Scientist: How does a nanobody grip a patch of leucines, isoleucines and prolines that offers few side-chain hydrogen bonds and has charges scattered among its greasy groups? That is the problem posed by the bacterial UPF0434 protein BRADO0313.

The target sequence is: MNAPLERPANSVDPKLLEILVCPMTKGPLEYDAARQELISRSAKLAYPIRDGIPIMLPEEARKID

The starting nanobody is: EVQLVESGGGVVQPGGSLRLSCVASRITLSDNLIAWYRQTPGNQRDWLATIADADRIVYADSVKGRFTVSRDNAKNTVYLQMNSLRPEDTALYYCRDFWKAYWGQGTLVTVSS

Predicted complex (target, then binder):
């Protein structure tokens, strides 16, 4: 079975996910597909993904305890 | 305030080439993640490529092998070299710093036979 040719609407290309880092810490990000967020554990922030586009602005991020 | 300005768009025939430029003011592009996106009418912006530190580059499958991203740190510029252009590449092209809030006006590429 070949890899899917289609992504779900608002998904982020896996190749883009591989290269993204947290703008505050340069640390790794975790992709939460259900919430459409990129989670920086080191910064305690969840950056939103809107219409498949990462919004990597701390002021737009959800704070994590 | 950082501004990114795209230029180099134009009208080309299928199979042609263009080089787009993304120039930044007030910030050094070499430390940031810079991506190229494009948008056609009625559709969302599509990711094309991202260049990171140490010239690490990733491409969307739709453009891999035809488009090449490069950076000239002395000119604070990121380029998108587009080869083997097709009518479906007709779009408004944007560069984006993932760490900034804005989209510029973009540069229009029209591929017309």
């Amino acid at each position: 079975m070949n890899a899917p040719l289609e992504r779900p609407a608002n998904s982020v290309d896996p190749k883009l996910l591989e290269i993204l880092v947290c703008p505050m810490t340069k640390g790794p990000l975790e992709y939460d597909a259900a919430r459409q967020e990129l989670i920086s554990r080191s910064a305690k922030l969840a950056y939103p993904i809107r219409d498949g586009i990462p919004i990597m602005l701390p002021e737009e991020a959800r704070k994590i305890d | 305030e950082v501004q990114l300005v795209e230029s180099g768009g134009g009208v080309v025939q299928p199979g042609g080439s263009l080089r787009l430029s993304c120039v930044a003011s007030r910030i050094t592009l070499s430390d940031n993640l810079i991506a190229w996106y494009r948008q056609t009418p009625g559709n969302q912006r599509d990711w094309l490529a991202t260049i990171a530190d140490a010239d690490r580059i990733v491409y969307a499958d739709s453009v891999k092998g035809r488009f090449t991203v490069s950076r000239d740190n002395a000119k604070n510029t990121v380029y998108l070299q587009m080869n083997s252009l097709r009518p479906e590449d007709t779009a408004l092209y944007y560069c984006r710093d993932f760490w900034k809030a804005y989209w510029g006006q973009g540069t229009l590429v029209t591929v017309s036979s």

Colleague: Every structure and effect here comes from computational prediction and may not match real binding. Numbering runs sequentially along each chain, not by an antibody scheme. Substitutions are always in the binder, and each variant is compared with the running best.

Scientist: In CDR2, Arg56 rests on target Ile19, and Val58 on target Lys15 and Ile19. What do Arg56Met and Val58Ile do to the strength of the complex?

Colleague: They are predicted to weaken it. Both new residues keep those partners, but binder Ala52 loses Ile19. Extra bulk at 58 may shift the loop against the target helix.

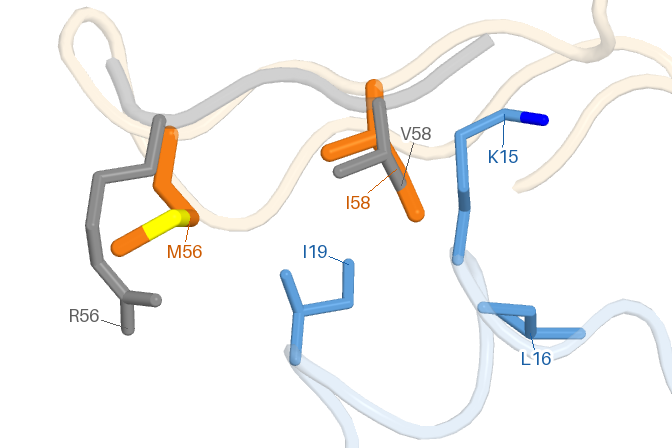
Arg56Met and Val58Ile beside target Lys15, Leu16 and Ile19, with old side chains gray, new ones orange and target residues blue. In every panel, a dashed line is a polar contact in that particular model; the text goes by what most predictions agree on, which may be fewer bonds.

Scientist: Nearby, Ile57 grazes target Ile19 and Tyr59 grazes target Lys15. How do Ile57Val and Tyr59Phe alter the interaction?

Colleague: They leave it essentially unaltered in the model, so neither is kept. Val57 has no stable contact and Phe59 still brushes Lys15. The lost methyl and hydroxyl probably contribute little.

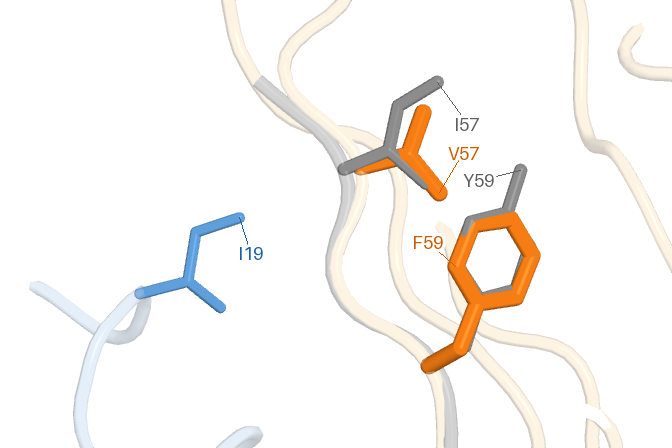
Ile57Val and Tyr59Phe with target Ile19.

Scientist: Thr50 in CDR2 lies against target Leu16 and Ile19, and Trp99 in CDR3 against target Pro23 and Lys26. Does a variant with Thr50Ile and Trp99Phe outperform the running best?

Colleague: No, it is predicted to underperform. Both positions retain their partners, and binder Ala101 gains target Leu57, so the contacts don't explain the decline.

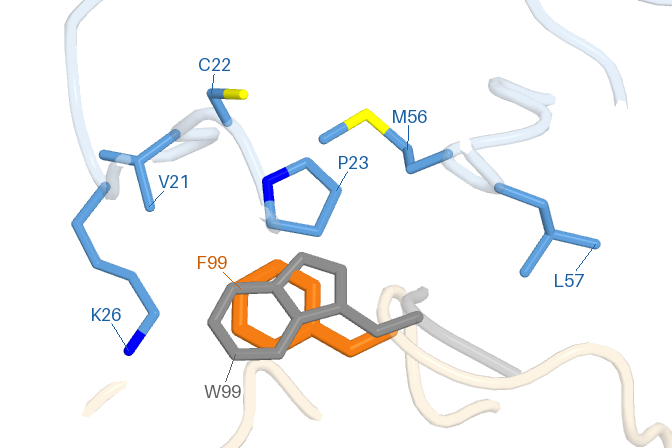
Trp99Phe with target Val21, Pro23, Lys26 and Met56.

Scientist: Leu33 in CDR1 sits on target Leu20. Does Leu33Ala, together with Trp99Phe over target Pro23 and Lys26, make a weaker binder?

Colleague: Not weaker, just about equivalent in the prediction. Ala33 scarcely reaches Leu20, and Phe99 trades Lys26 for target Met56. Target Lys15 loses binder Trp47 but gains a backbone hydrogen bond from binder Tyr59. Gains and losses may cancel.

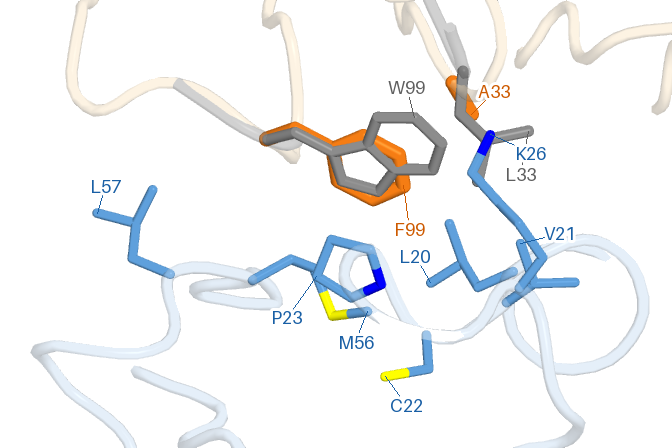
Leu33Ala and Trp99Phe with target Leu20, Pro23, Lys26 and Met56.

Scientist: Leu29 in CDR1 has no lasting target contact. Is the effect of Leu29Ile plus Trp99Phe, again at target Pro23 and Lys26, positive, negative or null?

Colleague: Positive for predicted affinity, and this becomes the running best. Phe99 adds target Val21 and Met56 to those partners, and binder Ala101 reaches target Leu57. The smaller ring may settle better into this nonpolar patch. Ile29 makes no contact, yet Phe99's mixed results suggest that its companion matters.

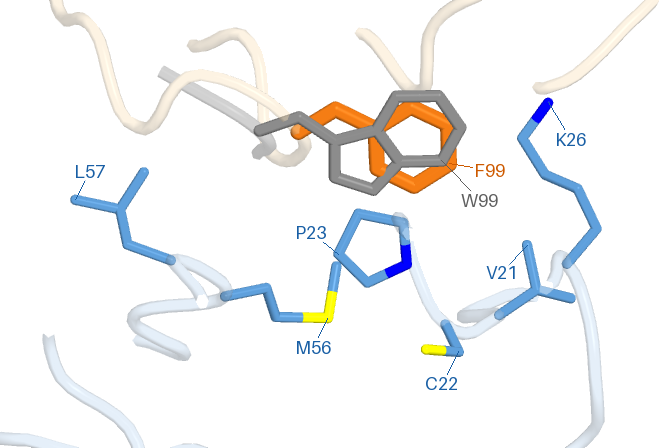
Trp99Phe with target Val21, Pro23, Lys26, Met56 and Leu57.

Scientist: Arg96 in CDR3 hydrogen-bonds to the backbone of target Pro54, while Ile57 skims target Ile19. True or false: Ile57Pro with Arg96Gly would favor binding.

Colleague: False; they are predicted to disfavor it strongly. Neither new residue holds a contact. Binder Tyr37 gains target Ile53, but binder Arg56 loses target Ile19 and Phe99 loses target Lys26. Besides removing a hydrogen bond, the pair may distort both loops, since proline restricts a backbone and glycine loosens it.

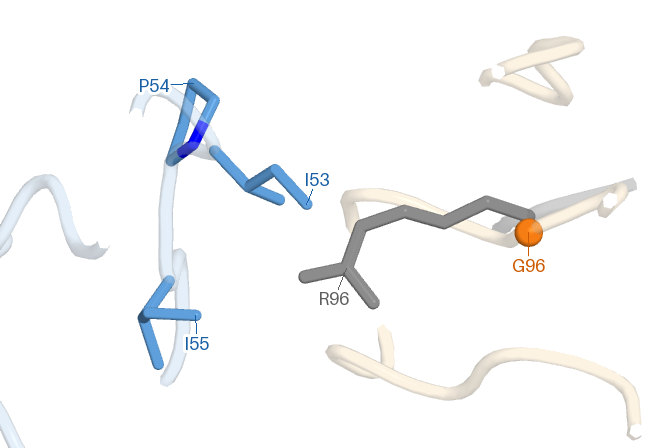
Arg96Gly with target Ile53, Pro54 and Ile55.

Scientist: What do Leu33Ile and Arg96Glu do to the complex, given Leu33's contact with target Leu20 and Arg96's bond to target Pro54?

Colleague: They weaken it greatly in the model. Ile33 only brushes target Ile19 and Val21, and Glu96 target Ile53 and Pro54. Despite gains elsewhere, binder Trp47, Ala52 and Phe98 each lose a contact with the target helix. Glutamate cannot donate arginine's hydrogen bond, which may contribute.

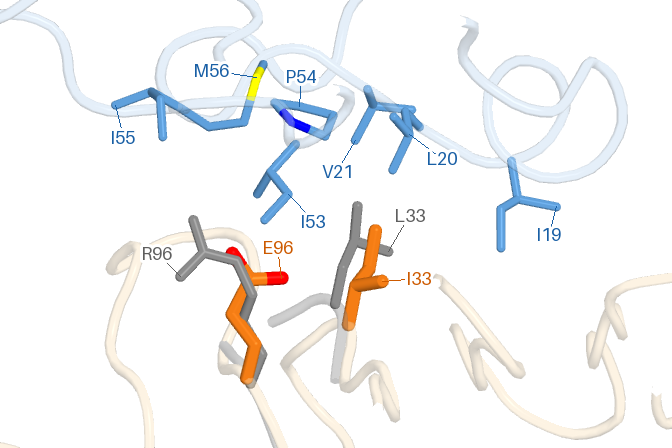
Leu33Ile and Arg96Glu with target Ile19, Leu20, Val21, Ile53 and Pro54.

Scientist: Phe98 in CDR3 nestles among target Leu16, Leu20, Pro54 and Met56, and Thr50 now rests on target Ile19. How do Thr50Ile and Phe98Ser alter the interaction?

Colleague: The predicted interaction is diminished. Ile50 adds Leu16, but Ser98 only grazes Leu20 and Met56. A small polar group probably leaves this hydrophobic hollow unfilled.

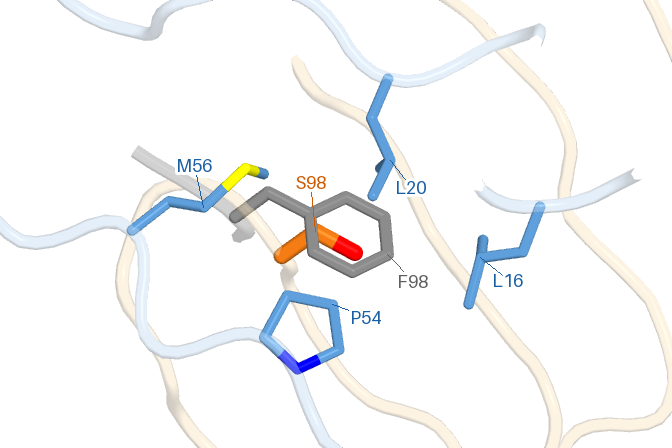
Phe98Ser with target Leu16, Leu20, Pro54 and Met56.

Scientist: Suppose Phe98Ser, in that same hollow, comes with Ala54Pro, at a CDR2 position without steady target contact. Does that outperform the running best?

Colleague: No, it is expected to underperform. Binder Pro54 makes no contact either, and Ser98 merely brushes target Met56. Two declines sharing Phe98Ser point toward the missing ring.

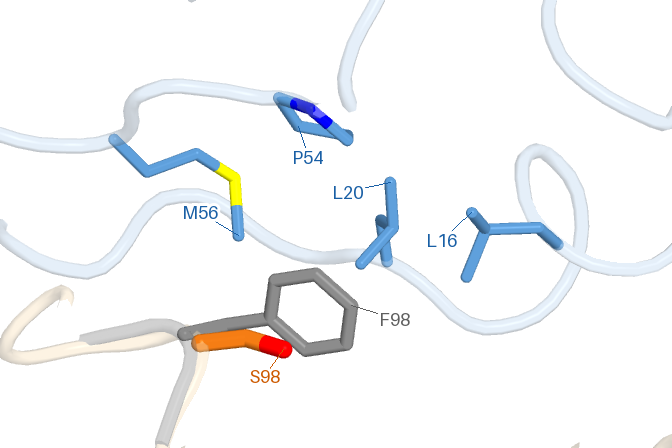
Phe98Ser amid target Leu16, Leu20, Pro54 and Met56.

Scientist: Thr50 touches target Ile19, and Val58 touches target Lys15 and Ile19. Do Thr50Ile and Val58Ala make a weaker binder?

Colleague: Not weaker; stronger, in the prediction, and both are carried forward. Ile50 covers Leu16 and Ile19, and Ala58 keeps both partners, though binder Ala52 loses Ile19. Since Thr50Ile also appears in two poorer variants, it may need the room that a smaller residue at 58 provides.

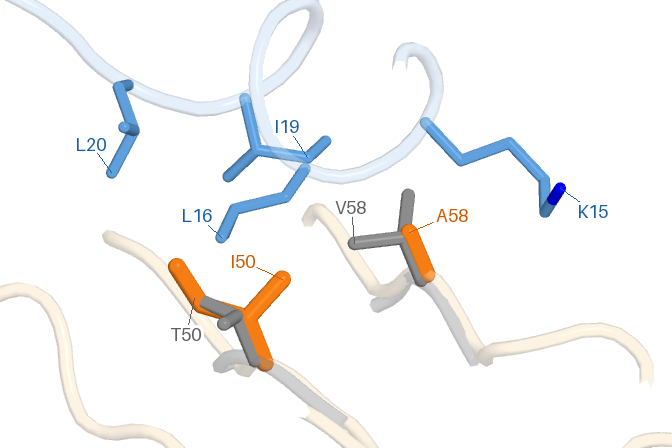
Thr50Ile and Val58Ala with target Lys15, Leu16, Ile19 and Leu20.

Scientist: Asn32 in CDR1 has no steady contact, and Ala101 in CDR3 leans on target Leu57. Is the effect of Asn32Asp with Ala101Gly positive, negative or null?

Colleague: Positive, as computed, giving a new running best. Asp32 stays clear of the target, Gly101 scarcely meets Leu57, and binder Arg96 stops packing against target Ile53. The contacts don't account for the gain.

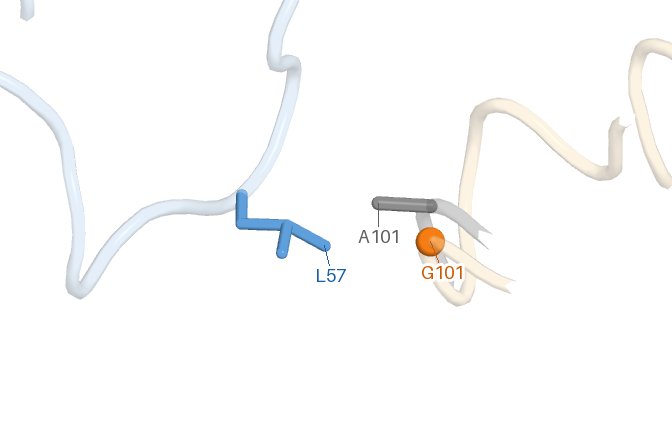
Ala101Gly with target Leu57.

Scientist: Leu33 still sits on target Leu20, while Arg96 now only skims target Pro54 and Ile55. True or false: Leu33Asp with Arg96Asn would favor binding.

Colleague: False; the model strongly disfavors them. Asp33 hardly reaches Leu20, Asn96 has no stable contact, and binder Phe99 loses target Val21 and Met56. A carboxylate suits a leucine surface poorly. Arg96 may also support CDR3, since it has no hydrogen bond to the target to lose here.

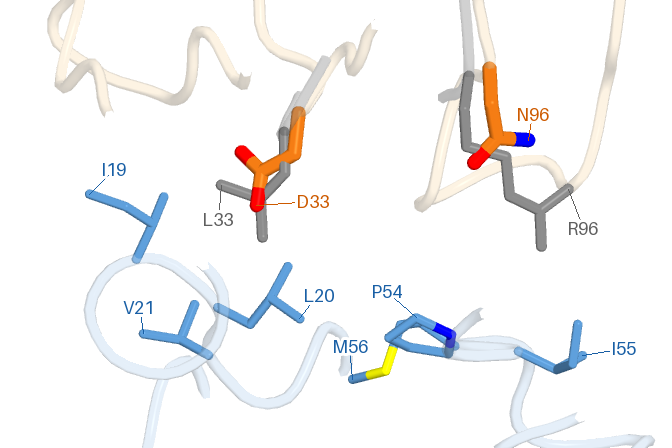
Leu33Asp and Arg96Asn with target Leu20, Val21, Pro54, Ile55 and Met56.

Scientist: Phe98 fills its hollow, and Phe99 covers target Val21, Pro23, Lys26 and Met56. What do Phe98Leu and Phe99Gln do to the complex?

Colleague: They are predicted to weaken it sharply. Leu98 just grazes target Leu20, Pro54 and Met56, and Gln99 keeps only Pro23. Broad, flat rings seem to cover this surface better than a smaller aliphatic group and an amide.

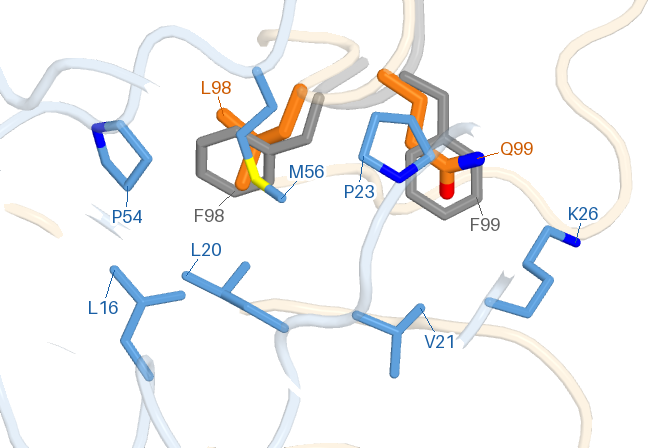
Phe98Leu and Phe99Gln with target Leu16, Leu20, Val21, Pro23, Pro54 and Met56.

Scientist: Arg56 now hydrogen-bonds to the backbone of target Ile19, and Phe99 lies on its patch around target Pro23. How do Arg56Leu and Phe99Trp alter the interaction?

Colleague: It is diminished in the model. Leu56 cannot make that bond and only brushes Ile19. Trp99 holds target Val21, Pro23 and Met56 but not Lys26. Either loss could be responsible.

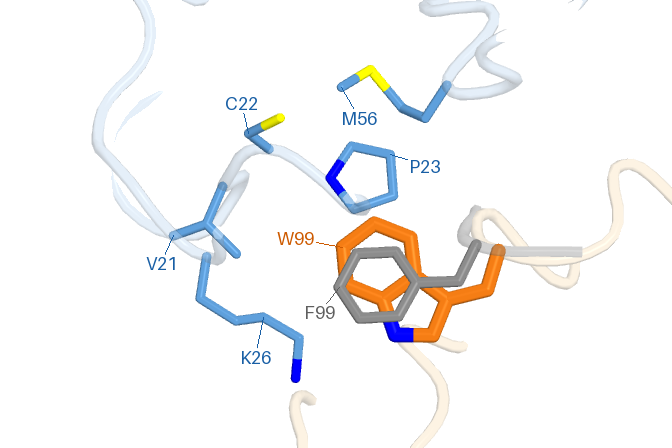
Phe99Trp with target Val21, Pro23, Lys26 and Met56.

Scientist: Ala52 in CDR2 lightly touches target Ile19, as Lys100 in CDR3 does target Leu57. Does Ala52Val with Lys100Val outperform the running best?

Colleague: No, it is predicted to underperform badly. Val100 remains peripheral. Val52 presses on Ile19, but binder Arg56 and Ala58 lose their hold on that residue, and Phe99 loses target Val21. The added bulk may push its neighbors away.

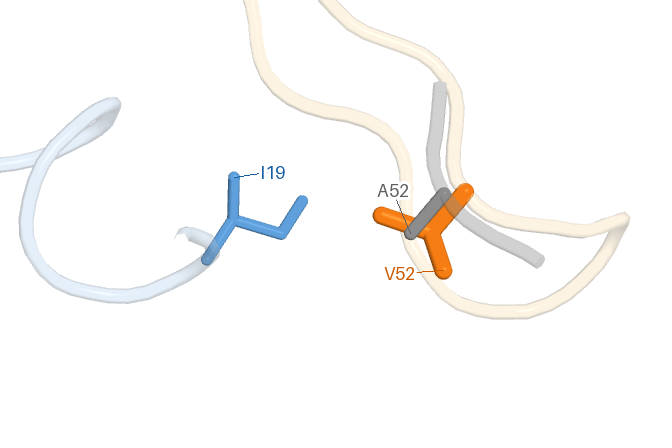
Ala52Val with target Ile19.

Scientist: Ile50 covers target Leu16 and Ile19, and Tyr59 skims target Lys15. Do Ile50Met and Tyr59Pro make a weaker binder?

Colleague: Yes, a much weaker one in the prediction. Met50 adds target Leu20, and Pro59 still skims Lys15. However, binder Arg56 loses its hydrogen bond, Ala58 loses Lys15, Phe99 loses target Met56, and binder Lys64 approaches the like-charged Lys15. Proline, lacking a backbone NH, may disrupt this strand.

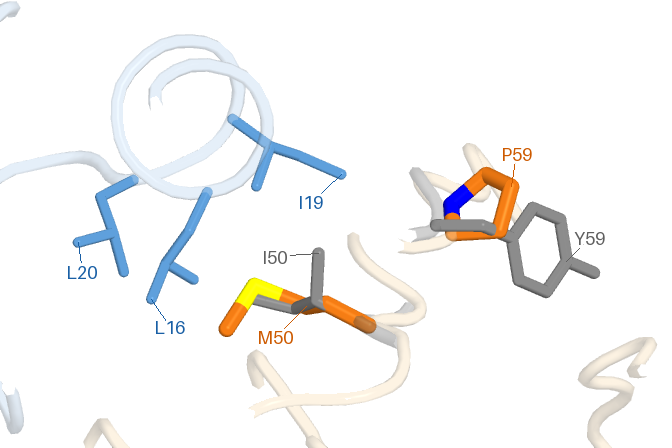
Ile50Met and Tyr59Pro with target Leu16, Ile19 and Leu20.

Scientist: Ile57 grazes target Ile19, and Phe98 contacts target Leu16, Leu20, Pro54 and Met56. Is the effect of Ile57Lys with Phe98Tyr positive, negative or null?

Colleague: About null, as modelled, so the running best stands. Lys57 stays at the margin, and Tyr98 keeps all those partners except Met56. Preserving the ring probably preserves most of the fit.

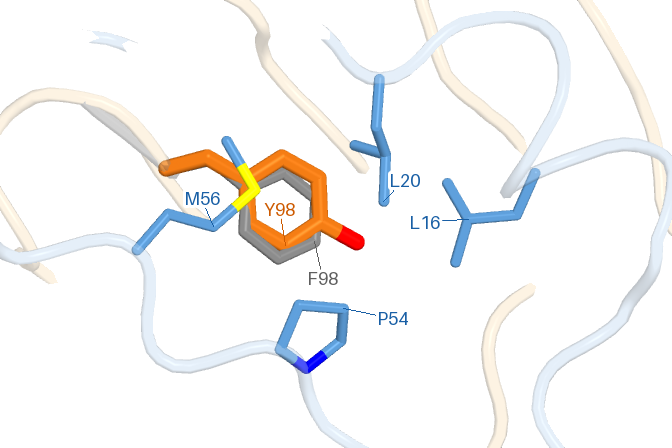
Phe98Tyr with target Leu16, Leu20, Pro54 and Met56.

Scientist: Ala58 sits against target Lys15 and Ile19, and Arg96 skims target Pro54 and Ile55. True or false: Ala58Met with Arg96Phe would favor binding.

Colleague: False; binding is predicted to suffer greatly. Met58 trades Ile19 for target Glu18, Phe96 lies on target Ile53, and binder Lys64 again nears Lys15. Methionine may be too long here, although every variant replacing Arg96 fares this poorly.

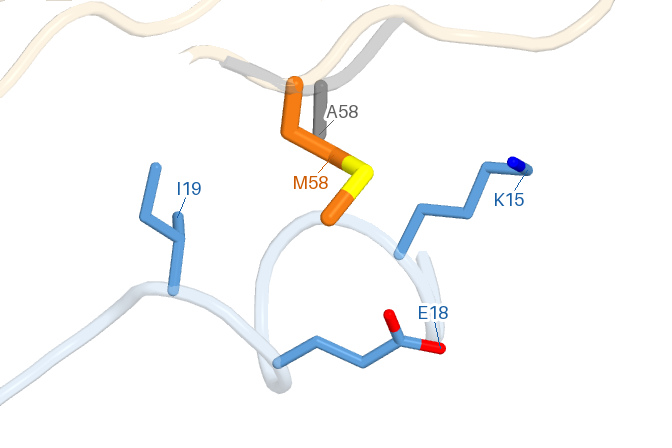
Ala58Met with target Lys15, Glu18 and Ile19.

Scientist: With Phe98 in its hollow and Phe99 across target Val21, Pro23, Lys26 and Met56, what do Phe98Tyr and Phe99His do to the complex?

Colleague: They weaken it markedly in the model. Tyr98 holds target Leu20, Pro54 and Met56 but loses Leu16, while His99 retains only Pro23. Because tyrosine is tolerated alongside Ile57Lys, the smaller, more polar histidine is the likelier cause.

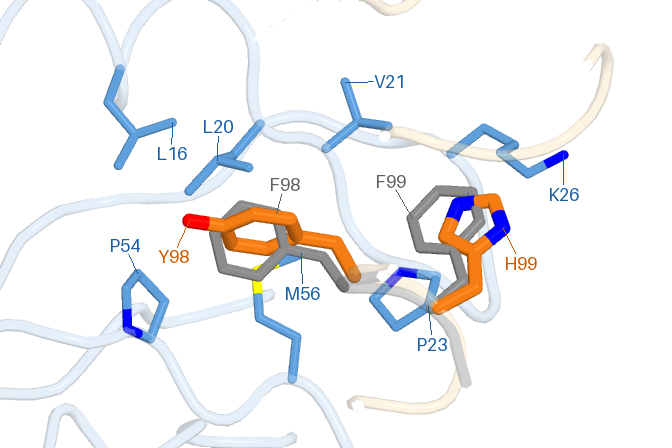
Phe98Tyr and Phe99His with target Leu16, Leu20, Val21, Pro23, Lys26 and Met56.

Scientist: Which design is best overall?

Colleague: The one carrying Leu29Ile, Asn32Asp, Thr50Ile, Val58Ala, Trp99Phe and Ala101Gly. It is predicted to bind far better than the start, with a confidently modelled interface.

Its sequence is: EVQLVESGGGVVQPGGSLRLSCVASRITISDDLIAWYRQTPGNQRDWLAIIADADRIAYADSVKGRFTVSRDNAKNTVYLQMNSLRPEDTALYYCRDFFKGYWGQGTLVTVSS

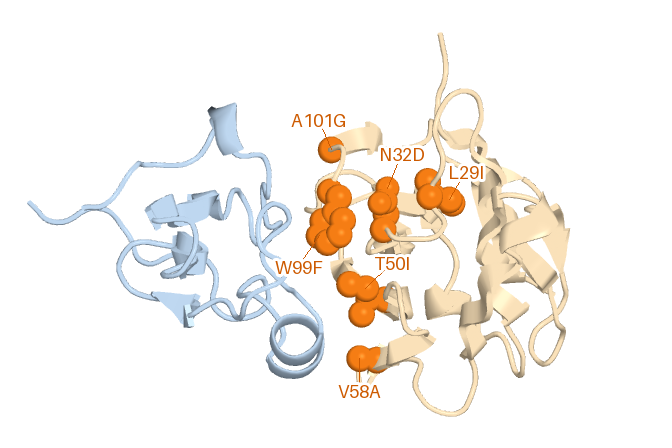
The whole final complex, with the target pale blue, the binder pale orange and side chains that differ from the start as orange spheres.

Scientist: So what does this target want from a binder?

Colleague: The predictions favor close nonpolar packing. That means phenylalanine or tyrosine at binder position 98, among target Leu16, Leu20 and Pro54, and phenylalanine at 99, over target Val21, Pro23 and Met56. Against the target helix, they favor Ile50 paired with a small Ala58, a small Ala52, and Arg56 bonding to the backbone of target Ile19. Binder Leu33 rests on target Leu20.

The framework contributes through positions no variant tests. Binder Trp47 lies on target Asp13, Lys15 and Leu16, and Trp103 on target Ile53. Binder Asp61 forms a salt bridge with target Lys15, and Gln44 hydrogen-bonds to target Asn10 and Asp51.

The predictions argue against replacing Arg96, small or polar substitutes for the two CDR3 rings, extra bulk at 52 or 58, and proline in the 57 to 59 stretch. Since the substitutions all come in pairs, each single-position preference remains an inference.